Researcher: The surface this nanobody covers is a run of strands and loops on a DUF3601 domain-containing protein from Bacteroidota. The target mixes greasy patches with polar and charged residues and exposed backbone. Here are the two starting sequences, each numbered straight along the chain rather than by an antibody scheme.

Target: MGDINNLKNGKRYQVIRSFVDYDYITHHIGETWIFNKTAFLPYEDGLTLHVIENGHDQIYRFQWREEEQAGIIRDFEDYVAELTNELP

Starting nanobody: EVQLVESGGGLVQPGGSLRLSCAASGRTSSTVVMGWYRQAPGKGRELVAGILVVDGLTGYADSVKGRFTISRDNAKNTLYLQMNSLRPEDTAVYYCAFFLRVPGSSSKILYAYWGQGTLVTVSS

Structure prediction before any mutation:
């Protein structure tokens, strides 16, 4: 499956389909960042996405539940695409 | 293989409007996403608005939602940004970008083409 764990450390990704994270932040088509890692928080079924955005570490929160972000997590490759070249 | 040329920037009073254009030439048929980005002095480049080619869905940064409108013409070779109710914090160099699918790959791998940028200054 194309879930969030298939992303590669150090590669840049672009959002190609909008989604809303657990903090109600909308990630719009065109957003880019460098993927670092994910971390699973088993007590609360939480998943954090760690990226470098505009030179700064950013953490976006997801909840691995069907009424929350489980669908986005599971099919994450429908929401982001790898960029092969550097930003200017 | 793709060239992007922005135009329409300039000096405008707060509350004013500008329309940016991005003329594309070259092989654009594999474009997946088009977008406008901006960079203020000393800051990183940030998304302003994006459009997904396959279905025309748009997204806007929260700071511009309701004031800016991204659009494209029927030929799909020109991208526009209508900027209304401009504020001093909108001052930046604005760039257009086309993100094309890499040949032989799925839509999961893209290559970005960028324009030269056009300066927008909103005087305080």
């Amino acid at each position: 499956m194309g879930d969030i764990n298939n992303l590669k450390n150090g590669k840049r990704y672009q959002v190609i389909r909008s989604f809303v994270d657990y903090d109600y932040i909308t990630h719009h088509i065109g957003e880019t960042w460098i993927f670092n890692k994910t971390a699973f928080l088993p007590y609360e079924d939480g998943l954090t996405l760690h990226v470098i955005e505009n030179g700064h570490d950013q953490i976006y929160r997801f909840q691995w539940r069907e009424e929350e972000q489980a669908g986005i997590i599971r099919d994450f490759e429908d929401y982001v695409a790898e960029l092969t070249n550097e930003l200017p | 293989e793709v060239q992007l040329v922005e135009s329409g920037g300039g000096l405008v009073q707060p509350g004013g409007s500008l329309r940016l254009s991005c003329a594309a030439s070259g092989r654009t048929s594999s474009t997946v996403v088009m977008g406008w980005y901006r960079q203020a002095p000393g800051k990183g480049r940030e998304l302003v608005a994006g459009i997904l080619v396959v279905d025309g869905l748009t997204g806007y940064a929260d700071s511009v939602k309701g004031r800016f409108t991204i659009s494209r013409d029927n030929a799909k070779n020109t991208l526009y940004l209508q900027m209304n109710s401009l504020r001093p914090e909108d001052t930046a160099v604005y760039y257009c970008a086309f993100f094309l699918r890499v040949p032989g790959s799925s839509s999961k791998i893209l290559y970005a083409y960028w324009g030269q940028g056009t300066l927008v200054t909103v005087s305080s």

What holds them together at the outset?

Modeller: No binding has been measured here; every structure and every effect is computed. In the starting model, CDR3 does much of the work. The binder's L110 packs on the target's A81 and L83 and shares backbone hydrogen bonds with E82 and T84. Beside it, F99 packs on Q14 and L83, K108 forms a salt bridge with E77, Y111 packs on N85, and the backbone of A112 bonds to N85. From CDR1, V33 sits on Q14 and I29; from CDR2, L52 also packs on I29. The framework adds Y37, which hydrogen-bonds to Q14 and the backbone of G30, L47 against G30 and E31, R45 on P88, and W114 on L87 and P88.

Researcher: The first candidate is L52F + L57Y + Y111L, two swaps in CDR2 and one in CDR3. How does it compare with the start?

Modeller: It is predicted to bind far worse, so the starting design remains the current lead. L52 packs on I29, L57 only grazes that residue, and Y111 lies on N85. With all three changed, the model no longer settles on a clear arrangement, so no new contacts can be read. One possible factor is the bulk of two added aromatic rings in CDR2, but the swaps are not separated.

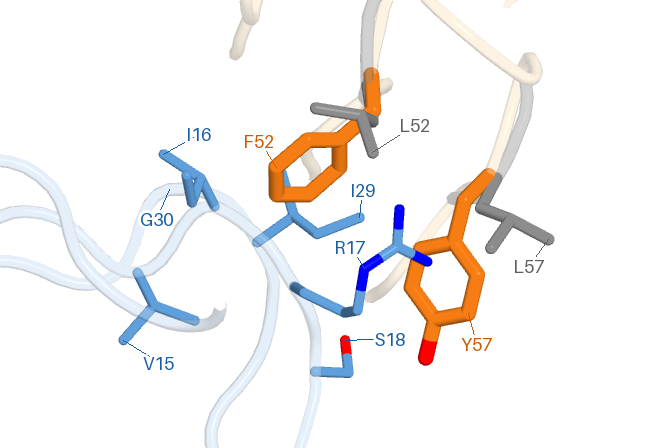
Modelled close-up of L52F + L57Y, laid onto the earlier pose, near the target's I16, S18 and I29; old side chains are gray, new ones orange and target residues blue. These views use one predicted model apiece and draw its polar contacts as dashes; the text goes by what most predictions agree on, which may be fewer bonds.

Researcher: Next is G59R + F99M, pairing the edge of CDR2 with CDR3.

Modeller: A large predicted loss; the lead is unchanged. G59 makes only slight contact with the target's H28, while F99 packs on Q14 and L83. Neither replacement has a dependable placement in the model. Methionine is greasy but lacks phenylalanine's flat ring, which may matter against L83. The arginine could equally be at fault.

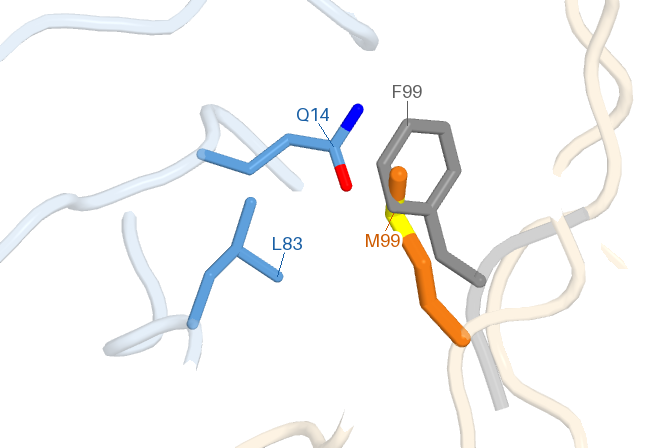
Modelled close-up of F99M beside the target's Q14 and L83.

Researcher: And V33E + Y111I, one swap in CDR1 and one in CDR3?

Modeller: This pair is predicted to weaken binding, and the starting design stays in front. V33 rests on Q14 and I29, and Y111 on N85; the computed interface becomes too uncertain to show what replaces those contacts. Glutamate brings a negative charge to a spot next to greasy I29, a plausible cost, though Y111I may contribute.

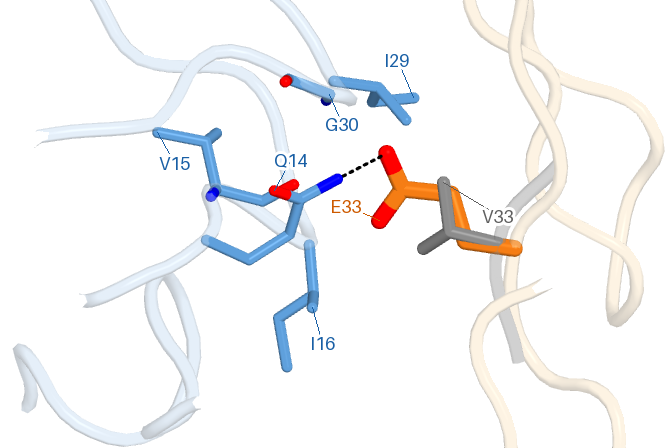
Modelled close-up of V33E near the target's Q14, I16 and I29.

Researcher: The next candidate is L57E + K108R, again CDR2 with CDR3.

Modeller: It is predicted to bind better, and both swaps carry forward in the new current lead. L57 hardly touches I29; E57 packs on it, and its side chain hydrogen-bonds to S18, both to the side chain and to the backbone. At 108, the lysine's packing and salt bridge with E77 are absent from the arginine model, while the backbone pairing with E82 remains. Glutamate can bond to polar S18 as leucine cannot, which may help, but the pair leaves the credit open.

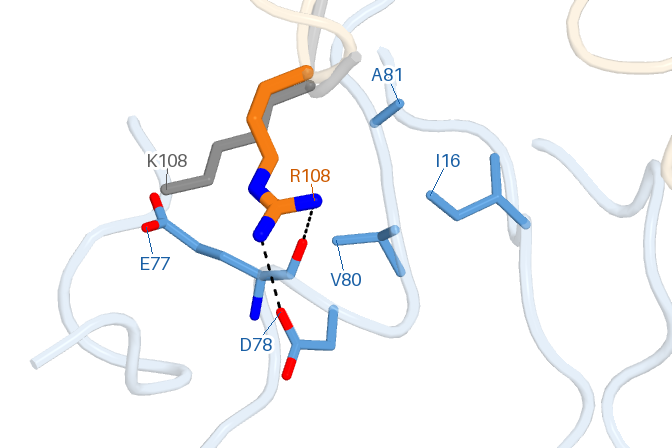
Modelled close-up of K108R near the target's E77, D78 and A81.

Researcher: On that lead, consider V33P + G50N + V102Y, with one swap in each CDR.

Modeller: The trio is predicted to be deleterious, so the lead holds. V33 packs on Q14, I16 and I29 in this lead; P33 makes only light contact with them. N50 gains a side-chain hydrogen bond to the backbone of I29 and packs there, and Y102 reaches P88. Yet the whole pose shifts, and Y37 loses its bonds to Q14 and G30. Those losses may outweigh the new contacts, including small ones from V32 and I109.

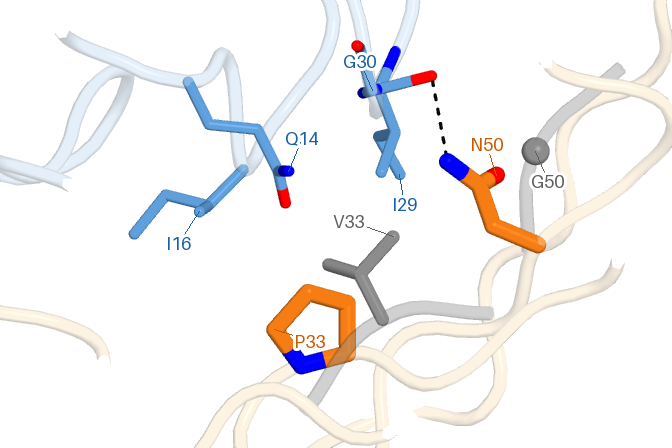
Modelled close-up of V33P + G50N around the target's Q14, I16, I29 and G30.

Researcher: What about G50W + L110Q, from CDR2 and CDR3?

Modeller: It is expected to hurt badly, and nothing is carried forward. G50 lies close to I29 with little contact of its own. L110 packs on A81 and L83 and bonds through its backbone to E82 and T84. The model gives no reliable position for either new residue. Glutamine is polar where leucine met a greasy surface, a likely handicap, but the large tryptophan at 50 is just as open to blame.

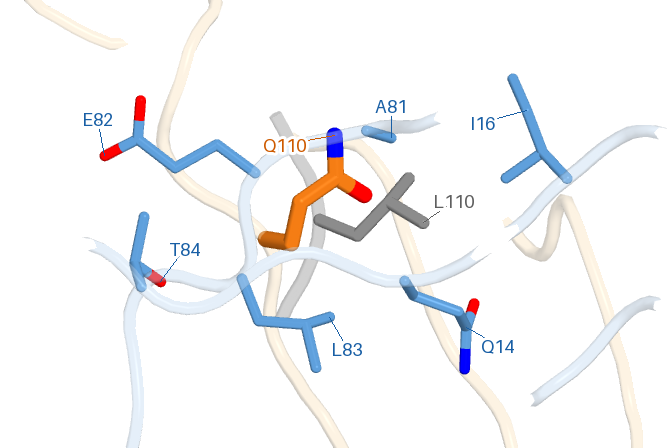
Modelled close-up of L110Q, laid onto the earlier pose, near the target's A81, E82, L83 and T84.

Researcher: Then L52Y + G59R + L110F, which puts aromatic rings at 52 and 110.

Modeller: Binding is predicted to be much worse; the lead does not move. The contacts at stake are L52 on I29, the light touch of G59 on H28, and L110's packing and backbone bonds along A81 to T84. None can be traced with confidence afterwards. Phenylalanine is still greasy, so polarity cannot be the complaint at 110; its extra size might be, although three swaps are entangled.

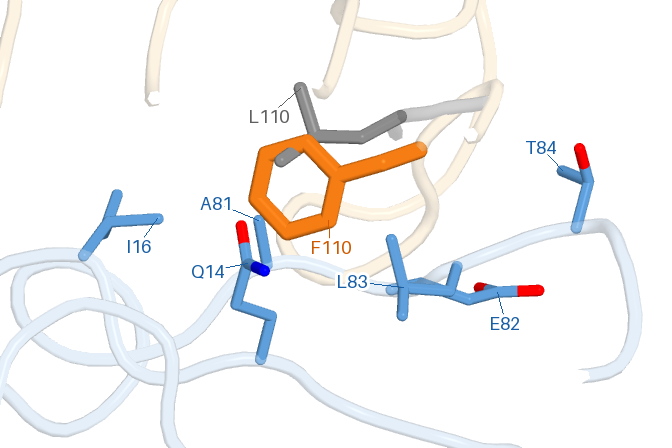
Modelled close-up of L110F, laid onto the earlier pose, near the target's A81, E82, L83 and T84.

Researcher: L110P changes that CDR3 position alone. What happens?

Modeller: A large predicted loss, and here it belongs to one swap. The lead keeps L110, with its packing on A81 and L83 and its backbone bonds to E82 and T84. With proline, the model finds no convincing fit. Proline's ring leaves its backbone less able to hydrogen-bond, which probably disrupts the pairing.

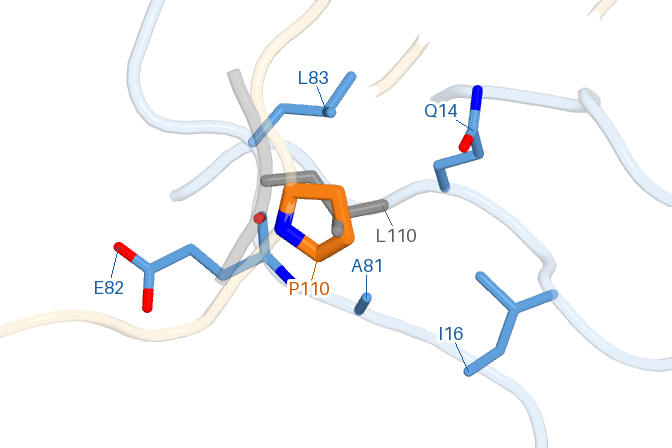
Modelled close-up of L110P, laid onto the earlier pose, near the target's A81, E82 and L83.

Researcher: S107R is another single swap in CDR3, this time adding a positive charge.

Modeller: It is predicted to be neutral, so the lead stays as it is. S107 just brushes A81. R107 ends up near the target's K8, and two positive charges repel, so the extra reach likely buys little. Elsewhere, I109 picks up packing on T84 while V33 loses its contact with I16.

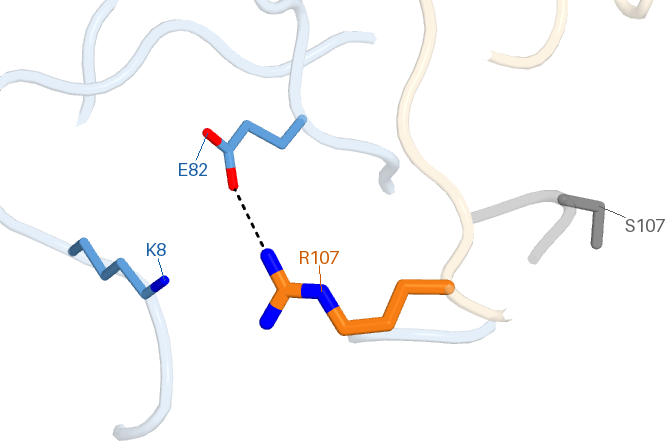
Modelled close-up of S107R near the target's K8 and E82, with the old binder laid onto the new pose.

Researcher: Now L52F + G59Q, both in CDR2.

Modeller: This one is predicted to weaken binding severely; the lead keeps L52 and G59. The first packs on I29, and the second makes faint contact with H28. The modelled interface loses definition with the pair in place. Both new side chains are larger than the old, so crowding is a reasonable guess, but the two effects cannot be told apart.

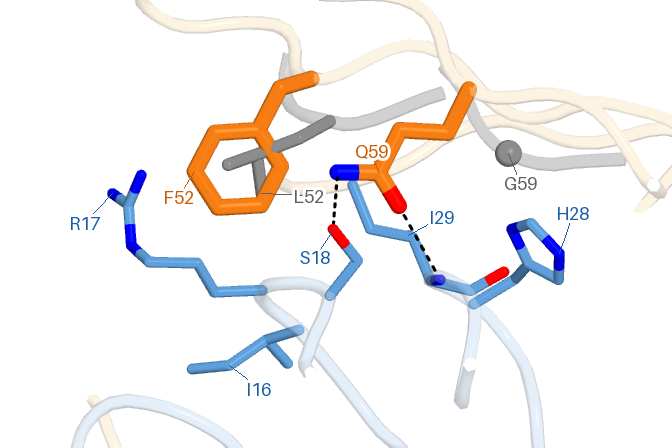
Modelled close-up of L52F + G59Q near the target's I16, S18, H28 and I29.

Researcher: E57T revisits the glutamate in the lead. Does a shorter, uncharged side chain matter?

Modeller: Little change is predicted, and the lead retains E57. The glutamate's hydrogen bonds to S18 disappear, but T57 still packs on I29, and I109 gains packing on T84. The S18 bonds therefore look dispensable in the model, which cautions against crediting them with the earlier gain.

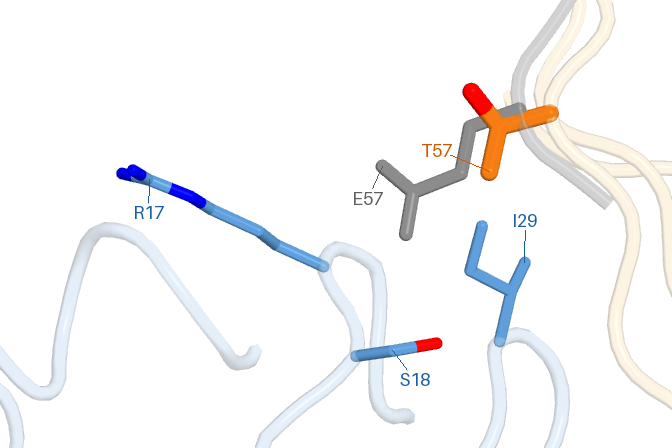
Modelled close-up of E57T near the target's R17, S18 and I29.

Researcher: Next, three CDR3 swaps: F99H + R108K + A112L.

Modeller: They are predicted to be strongly deleterious together, and none is kept. In the lead, F99 packs on Q14 and L83, R108 pairs backbone to backbone with E82, and the backbone of A112 bonds to N85. No trustworthy contacts emerge for the replacements. Histidine is more polar than phenylalanine, perhaps a poor match for L83, but the trio hides which swap does the damage.

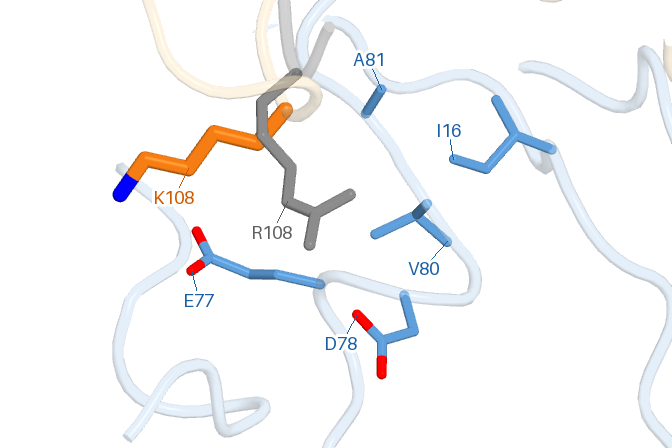
Modelled close-up of R108K near the target's E77, D78 and A81.

Researcher: L52K puts a charged side chain where a greasy one packs, with nothing else altered.

Modeller: It is predicted to strengthen binding and becomes the current lead. L52 packs only on I29. K52 keeps that contact, adds packing on I16, and its side chain hydrogen-bonds to the backbone of I16. Lysine probably suits this spot because its long carbon chain can lie on greasy residues while its polar end makes a bond. As a single swap, it earns the gain itself.

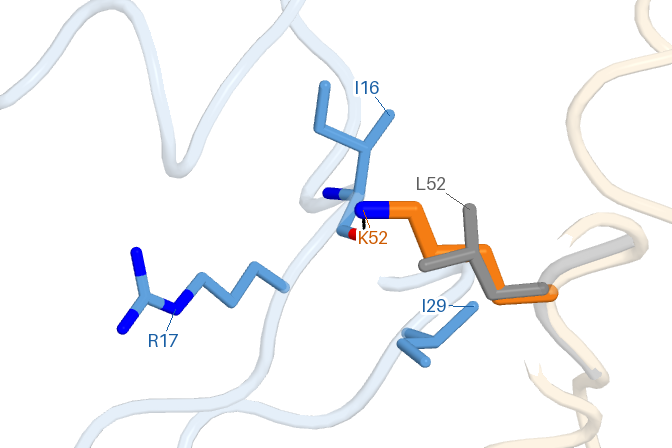
Modelled close-up of L52K near the target's I16, R17 and I29.

Researcher: With K52 in place, what does V33W do in CDR1?

Modeller: On its own, it gives a large predicted loss, and V33 stays in the lead. The valine packs on Q14, I16 and I29; the tryptophan has no well-defined place in the model. It is greasy too, so its much greater bulk is the likelier problem.

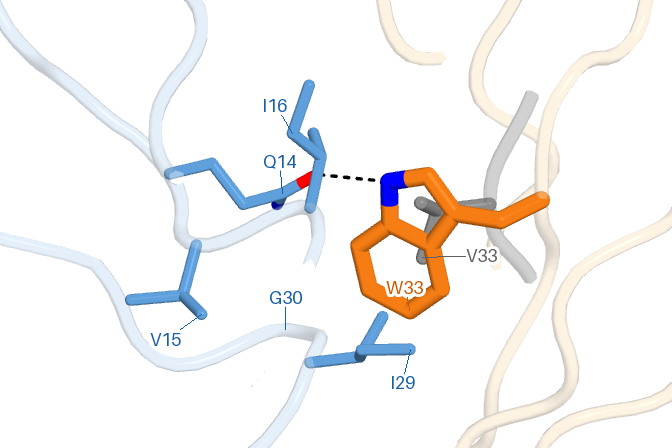
Modelled close-up of V33W near the target's Q14, I16 and I29.

Researcher: E57F + G59L makes that stretch of CDR2 greasier.

Modeller: Far weaker binding is predicted, and the lead is untouched. E57 holds S18 through hydrogen bonds and packs on I29, while G59 barely meets H28. The model cannot place the new pair securely. Phenylalanine cannot make side-chain hydrogen bonds to S18, but since threonine did without them too, that alone is a weak explanation.

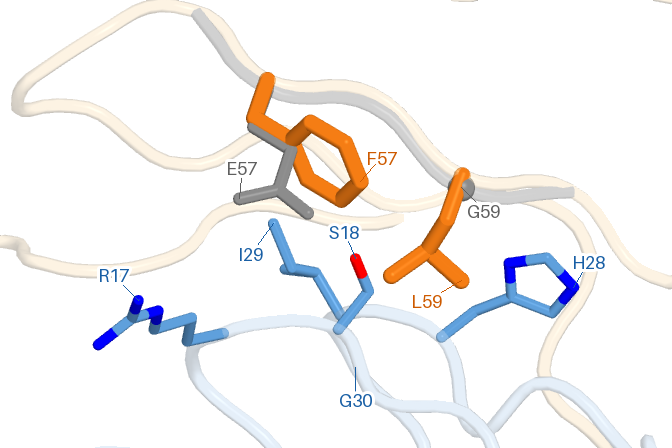
Modelled close-up of E57F + G59L, laid onto the earlier pose, near the target's S18, H28 and I29.

Researcher: Then R108N + I109A + A112G, three smaller side chains in CDR3.

Modeller: The trio is predicted to be beneficial, and all three swaps enter the new current lead. In the K52 lead, R108 forms salt bridges with E77 and D78 and pairs with E82; N108 merely touches A81. A109 packs on E82, where I109 had only loose contacts, and G112 keeps the backbone bond to N85. Smaller side chains may let this loop sit more comfortably, but the contacts do not show why losing the salt bridges is tolerated, or which swap helps.

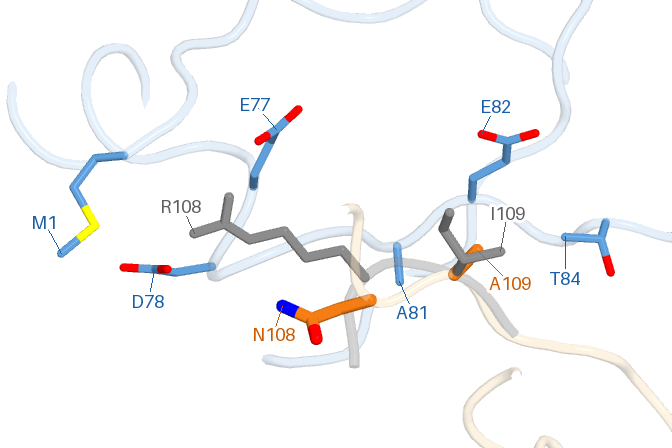
Modelled close-up of R108N + I109A near the target's E77, D78, A81 and E82.

Researcher: G50A + G112L adds bulk at two glycines. How does that fare?

Modeller: Much worse, by prediction, so both glycines remain. Contact by contact, it looks harmless: A50 packs on I29, and L112 keeps the backbone bond to N85 and adds packing on L87. The only listed loss is L47's packing on E31. These contacts do not explain so large a drop.

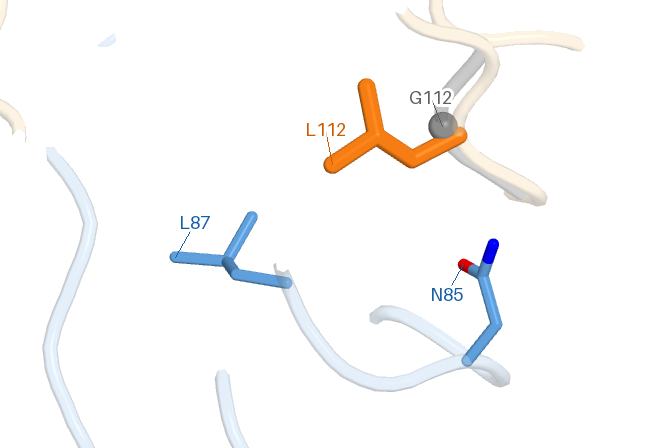
Modelled close-up of G112L near the target's N85 and L87.

Researcher: And K52E + L110E + Y111S?

Modeller: A severe predicted loss; the lead stands. K52 bonds to the backbone of I16 and packs on I16 and I29, L110 packs on A81 and L83 with backbone bonds to E82 and T84, and Y111 packs on N85. All three positions become unreadable in the model. A negative charge at 110 would face greasy residues and lie near E82, a likely penalty, though the swaps are not isolated.

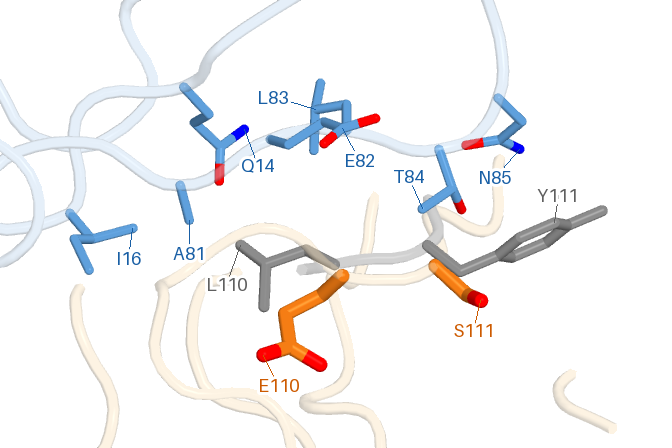
Modelled close-up of L110E + Y111S, laid onto the earlier pose, near the target's A81, E82, L83 and N85.

Researcher: Which design comes out on top, and what separates it from the start?

Modeller: The best is the lead carrying L52K + L57E + K108N + I109A + A112G. It is predicted to bind far better than the starting nanobody, with a confidently modelled interface.

Best design: EVQLVESGGGLVQPGGSLRLSCAASGRTSSTVVMGWYRQAPGKGRELVAGIKVVDGETGYADSVKGRFTISRDNAKNTLYLQMNSLRPEDTAVYYCAFFLRVPGSSSNALYGYWGQGTLVTVSS

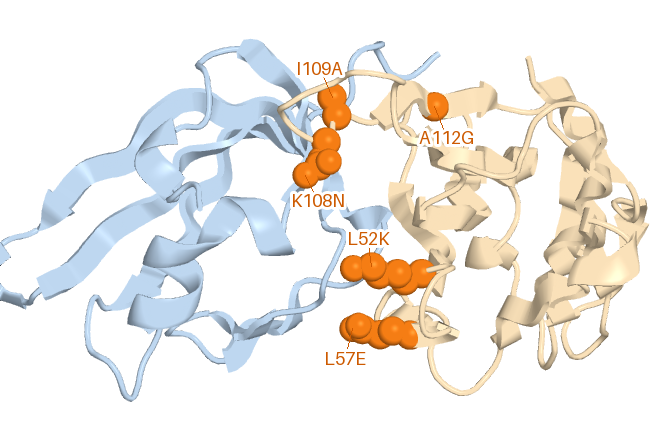
The whole modelled complex, target in pale blue and binder in pale orange, with the side chains that differ from the start shown as orange spheres.

Researcher: So what does this target want from a binder?

Modeller: The predictions favor a greasy CDR3 core. Keep leucine at 110, against A81 and L83: proline fails there alone, and glutamine, phenylalanine and glutamate fail in combinations. Keeping F99 on Q14 and L83 and Y111 on N85 also looks prudent, though their replacements were never tested singly.

At 33, a small greasy valine suits Q14, I16 and I29. Tryptophan hurts by itself; glutamate and proline appear only in losing groups. At 52, a long side chain that both packs and hydrogen-bonds is the clearest gain: lysine reaches I16 and I29, whereas phenylalanine, tyrosine and glutamate occur only in losing combinations.

Position 57 is more forgiving, with glutamate and threonine predicted about equal; the aromatic swaps there lost in company. At 108, a salt bridge to E77 seems unnecessary, since asparagine sits in the best design. Alanine at 109 and glycine at 112 belong to that same winning trio, so their separate worth is unknown.

Avoid adding bulk at G50, G59 or 112 without testing it alone, because every such attempt lost alongside other swaps. Leave the framework contacts in place too: Y37 with Q14 and G30, L47 on G30 and E31, and R45 and W114 around P88. And do not judge by contact lists alone: a design can gain contacts and still be predicted to bind worse.